# Reviewing a minibinder against a DUF721 protein from Inhella

A lone aspartate marked the binding site on this DUF721 domain-containing protein from Inhella, the only acidic residue on a surface rich in alanine, valine and leucine. The binder was a helical design of 72 residues. Every structure and binding effect described here was predicted by computation, not measured.

Target sequence, possibly one domain of the protein: MSGPRYLHRPLRPTVPAAVPVSQALQAHAGLVHLTQMAQAAQARLTTVKKGLPVSMHGSLVAGAVDEEGWTLLVTSAAAAAKLRQFQPQLQALLQARFGPGLLRIKRTV

Starting binder: SVEIFISIKNQLEYLYEQAKSEEAKEKIKRLLREIIEHLERMEKEAKDEEDREIIRRLKEMFERALKKAESQ

In the starting model, the binder's first helix ran across a target helix bearing L34, A38 and Q42, and reached the strand and loop from A62 to D66. Its second helix lay against target V19, A24, L25 and L31. Each trial made changes to the current lead, the best design at that point, and was compared with it.

## 1. S1H + N10H + D48P

If S1H + N10H + D48P was made, binding was predicted to be poorer. Binder N10 had hydrogen-bonded to the backbone of target A62 and rested against L73. Histidine kept only the L73 contact, and the binder shifted. H1 reached target V15 and A18, while P48 lost a faint contact with target T14. The missing hydrogen bond was a plausible cost, though it could not be separated from the other changes.

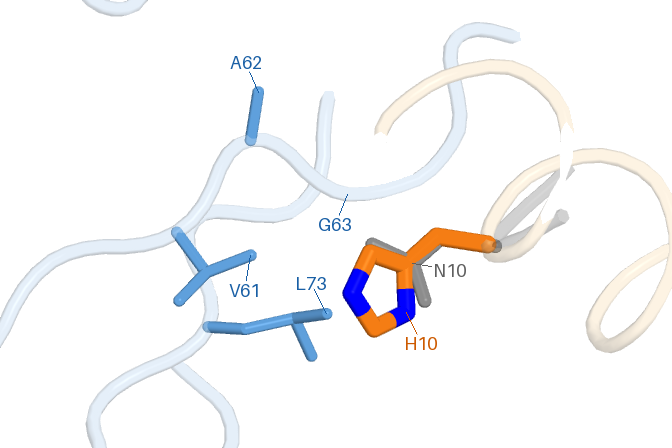
N10H beside target V61, A62, G63 and L73, with the old side chain gray, the new one orange and target residues blue. Here and below, any dashes link polar atoms that lie close in one sampled model; the text goes by what most predictions agree on, which may be fewer bonds.

## 2. I6E

Our calculations indicated that I6E disfavored complex formation. The isoleucine, in the first helix, had only grazed target V61, and glutamate found no lasting partner. The binder moved, bringing its F5 and M42 against target V21. A charge near a nonpolar strand residue may have been unwelcome, but the contacts did not clearly explain the loss.

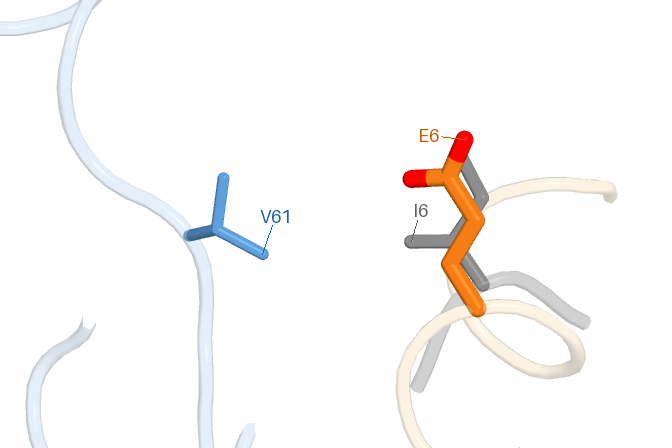
I6E and target V61.

## 3. I4N

The I4N variant, modelled with the target, was seemingly a far weaker binder and had no reliable placement. Binder I4 had nestled against A38, Q39 and Q42 on the target helix. Asparagine is similar in size but polar, and costly to bury without hydrogen-bond partners. This single change suggested that the position needed hydrocarbon bulk, even beside glutamines.

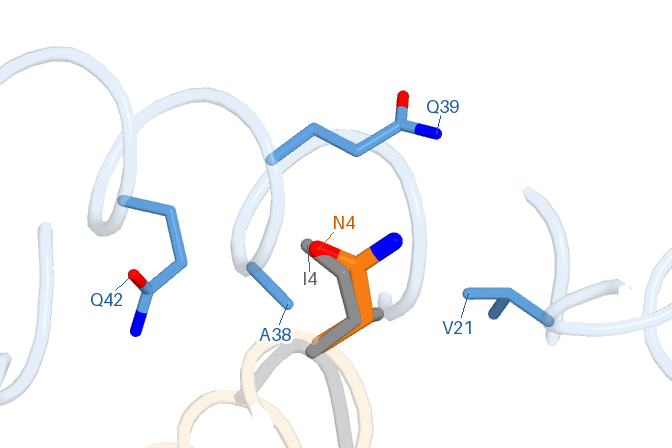
I4N, overlaid on the earlier design's pose, with target V21, A38, Q39 and Q42.

## 4. I4D + F5Y + L31Q

With I4D + F5Y + L31Q, predicted binding went down sharply. In the shifted complex, aspartate merely skimmed the target residues that isoleucine had covered. Y5 met target V21 and L25, where phenylalanine had made no stable contact. In the second helix, position 31 traded target L31 for L34. A charge at position 4 was the likeliest culprit in light of trial 3, but was not tested alone.

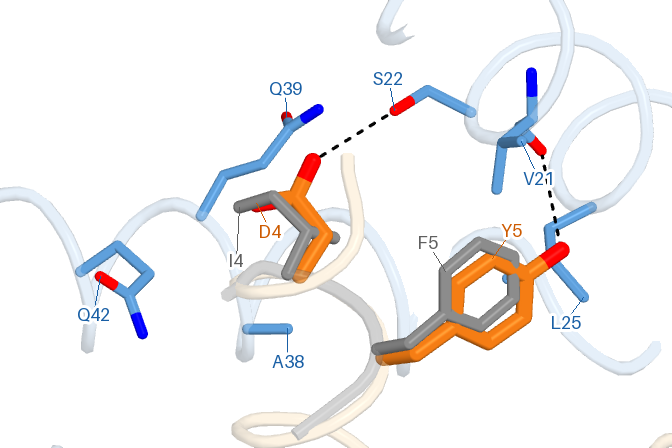
I4D + F5Y with target V21, S22, L25, A38, Q39 and Q42.

## 5. F5R + L12G + H38V

Upon F5R + L12G + H38V, the complex was predicted to form far less readily, and no dependable arrangement emerged. Binder L12 had covered target L34, and binder H38 had leaned on target A24 and L25. Glycine removes a side chain and tends to loosen a helix, valine has a shorter reach than histidine, and arginine put a charge in place of an aromatic ring. Any of these could have contributed.

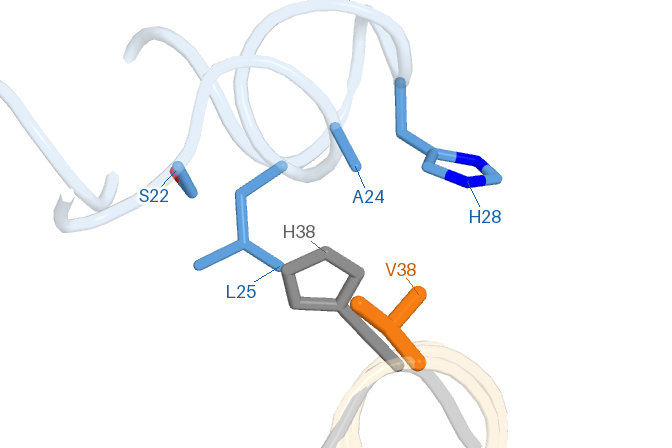
H38V, overlaid on the earlier design's pose, with target S22, A24, L25 and H28.

## 6. I8W + Q11K + L31A

If I8W + Q11K + L31A was made, binding was expected to be much poorer, with the binder's position left uncertain. Binder Q11 had lain against target L34, M37 and A64 while hydrogen-bonding to the V65 backbone. Lysine would bring a charge into that nonpolar setting. Tryptophan may have crowded target L34, which I8 had touched, and alanine probably could not reach target L31. Their separate effects remained unknown.

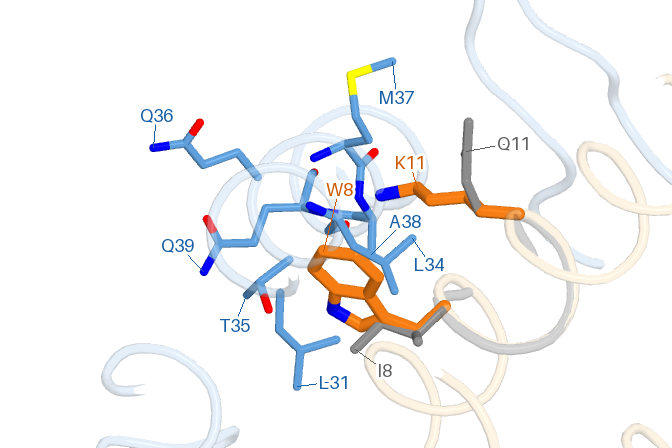
Q11K + I8W, overlaid on the earlier design's pose, with target L31 and L34 through Q39.

## 7. S1F + I4V + N10W

Our calculations indicated that S1F + I4V + N10W strongly disfavored complex formation, leaving no trustworthy model of the contacts. Valine trimmed the binder side chain that had covered target A38, Q39 and Q42. Tryptophan replaced the small amide bonded to target A62 with a bulky ring, and phenylalanine enlarged a terminus that had been marginal to the interface. Underfilling at position 4 and crowding at position 10 were both possible.

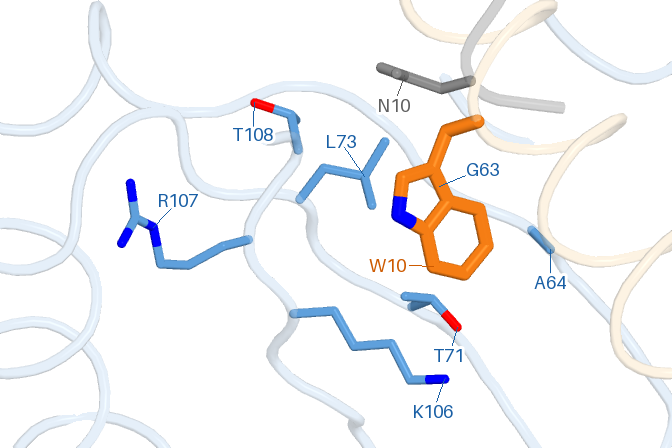
N10W with target G63, A64, T71, L73, K106, R107 and T108.

## 8. S7A

The modelled S7A variant was seemingly a stronger binder, and it became the current lead. Serine had touched target A38 and hydrogen-bonded to Q42. Alanine gave up that bond but kept the A38 contact as the binder repositioned. A methyl group probably suited the facing alanine better than a hydroxyl did, and alanine also favors helices. The bond to Q42 appeared dispensable.

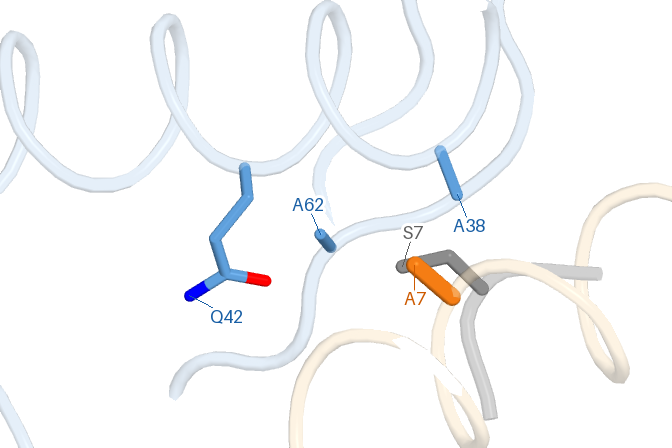
S7A with target A38, Q42 and A62.

## 9. I8M + D48T

With I8M + D48T, predicted binding went up, and both changes were carried forward. In the current lead, binder I8 had come to rest on target T35. Methionine instead lay against L34 and A38, with another shift of the binder. Its long, unbranched side chain may have fitted this nonpolar surface more easily. Loop position 48 had no persistent target contact before or after, so the contacts pointed to M8, although an indirect benefit from T48 remained possible.

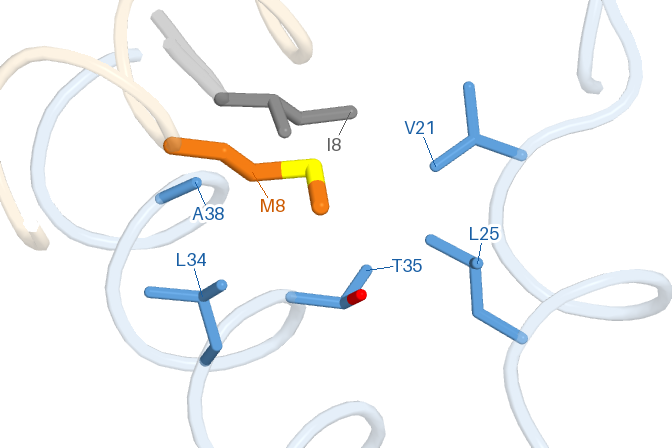
I8M with target V21, L25, L34, T35 and A38.

## 10. E3P + I6Q + M8Q

Upon E3P + I6Q + M8Q, the modelled complex formed less readily. Binder Q8 kept methionine's contacts with target L34 and A38 and added a hydrogen bond to T35, which may not have repaid the cost of burying an amide. The binder also shifted, P3 only brushed target Q42 where glutamate had pressed against it, and Q6 lost the slight contact with target V61. No one change could be blamed.

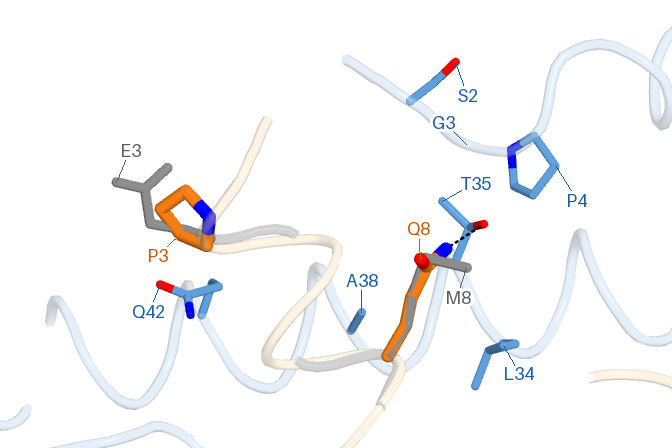
M8Q + E3P, with the old binder overlaid on the new pose, beside target S2, G3, P4, L34, T35, A38 and Q42.

## 11. E3G + I4L + H38M

If E3G + I4L + H38M was made, binding was predicted to be better, and this variant became the current lead. Binder H38 had lost its hold on the target in the preceding lead, whereas M38 reached target A24, L25 and L31. L4 kept target A38 and Q39 and exchanged Q42 for L25, while G3 scarcely met Q42. In the new pose, both binder helices thus closed on target L25. That added nonpolar packing offered a reasonable explanation, with the credit belonging to the set.

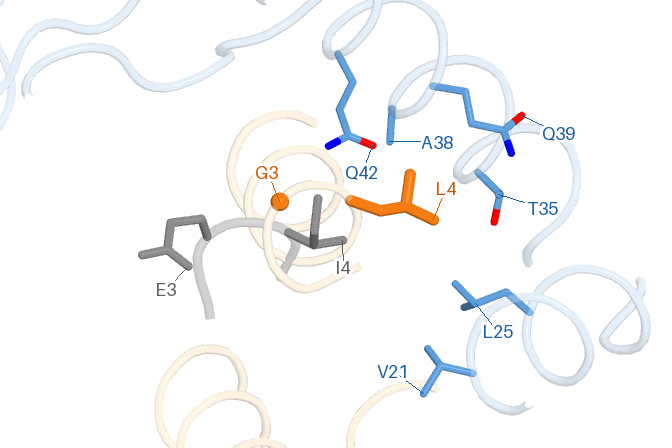
I4L + E3G with target V21, L25, T35, A38, Q39 and Q42.

## 12. N10A + D51A

Our calculations indicated that N10A + D51A disfavored complex formation. Binder A10 touched target G63 but lost both the hydrogen bond to A62 and the contact with L73. In the third helix, A51 gave up faint contacts with target T14 and A17, and elsewhere binder M38 slipped off target A24. As in trial 1, a setback accompanied the loss of the asparagine's backbone bond.

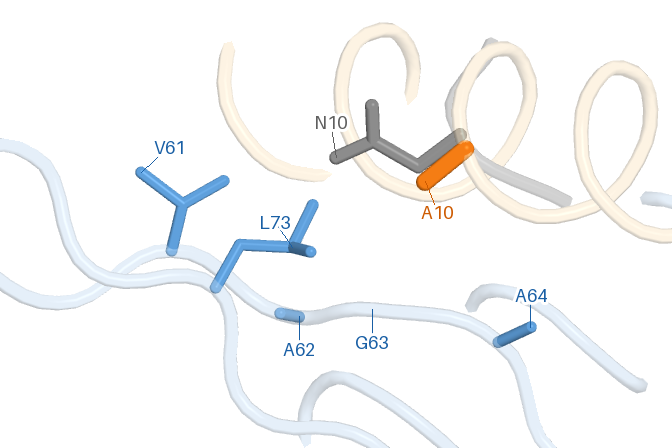
N10A with target V61, A62, G63, A64 and L73.

## 13. L4D + L15P + E50G

The L4D + L15P + E50G variant was, by prediction, a much weaker binder, and it could not be placed with confidence. Aspartate put a charge where binder L4 had met target L25, A38 and Q39. L15 had only grazed target M37, but proline there could have disrupted the first helix. E50 had no regular target partner, though glycine might have loosened the third helix. Damage to the interface and to the fold could not be told apart.

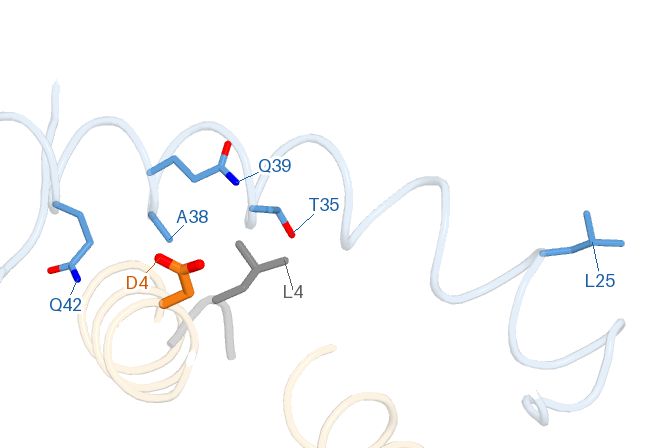
L4D with target L25, T35, A38, Q39 and Q42.

## 14. Y14M

With Y14M, computed binding went down. Binder Y14 had lain against target A64 and D66 and hydrogen-bonded to the aspartate. Methionine preserved the packing but had no hydroxyl to donate, and binder M38 also lost target A24. This isolated change suggested that the tyrosine's hydrogen bond mattered, perhaps along with its rigid ring.

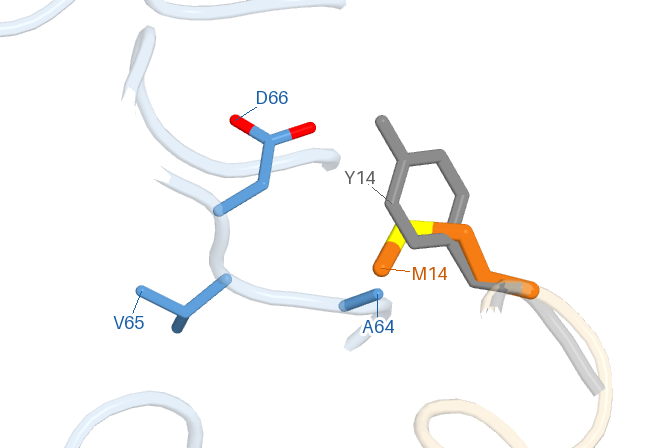
Y14M with target A64, V65 and D66.

## 15. L15M + D51A

Upon L15M + D51A, the complex was predicted to form about as readily, and the current lead was retained. Binder M15 grazed target M37 just as leucine had. A51 exchanged light contacts with target T14 and A17 for packing against P16. Barring offsetting effects, D51A looked harmless, which made N10A the likelier cause of the decline in trial 12.

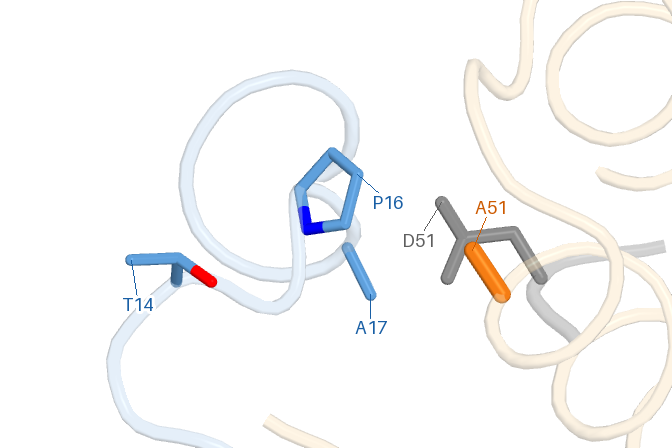
D51A with target T14, P16 and A17.

## 16. E50Q + E53F

If E50Q + E53F was made, binding was expected to be comparable, and neither change was kept. These third-helix positions made no sustained target contact before or after. Removing their charges and adding an aromatic ring apparently offered little without a surface to pack against.

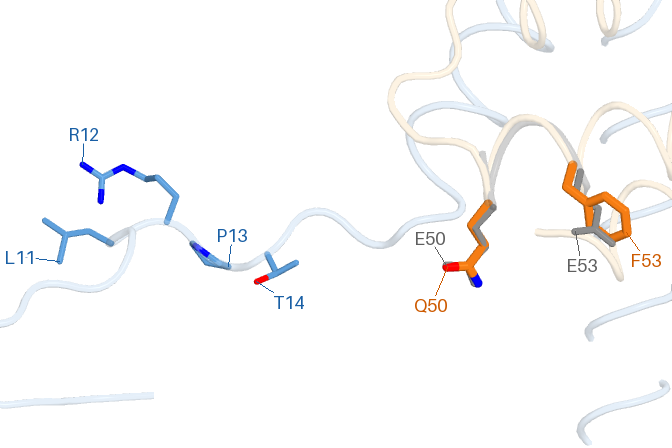
E50Q + E53F with target L11, R12, P13 and T14.

## The resulting design

The best design came from trial 11 and carried E3G + I4L + S7A + I8M + H38M + D48T. Its modelled interface was confident, and it was predicted to bind far better than the starting design.

Final binder: SVGLFIAMKNQLEYLYEQAKSEEAKEKIKRLLREIIEMLERMEKEAKTEEDREIIRRLKEMFERALKKAESQ

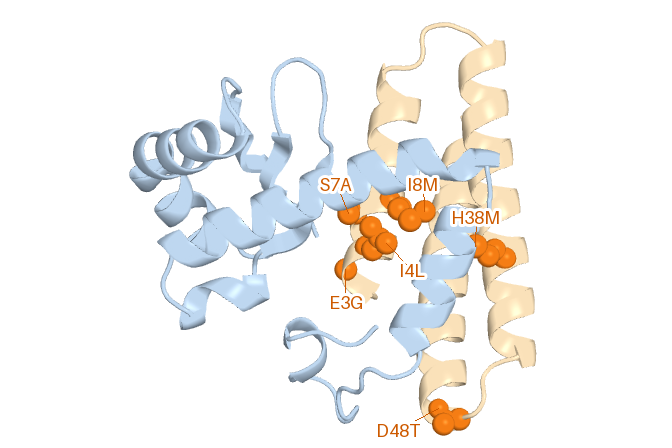
The whole final complex, with the target pale blue, the binder pale orange and side chains that differ from the start shown as orange spheres.

## What the target wanted

The predictions favored nonpolar side chains against the target's helices. Binder position 4 needed a sizeable aliphatic residue, isoleucine or leucine, against target A38 and Q39. Position 7 suited a small alanine facing target A38. Flexible methionines appeared in the improved designs at position 8, against target L25, L34 and A38, and at position 38, against target A24, L25 and L31. Binder F5 and M42 on target V21, L12 on target L34, and I35 on target L31 completed this surface, though none was tested alone.

Along the target's strand and loop, the predictions favored keeping specific polar partners: binder N10 for the A62 backbone and Y14 for D66. Binder Q11 also held the V65 backbone, with less direct evidence for its importance.

The predictions argued most clearly against a polar or charged residue at binder position 4, glutamate at 6 and loss of the tyrosine at 14. Tryptophan at 8 or 10, and glycine or proline well within the first helix, appeared only in combinations that fared badly. The third-helix changes brought no predicted gain.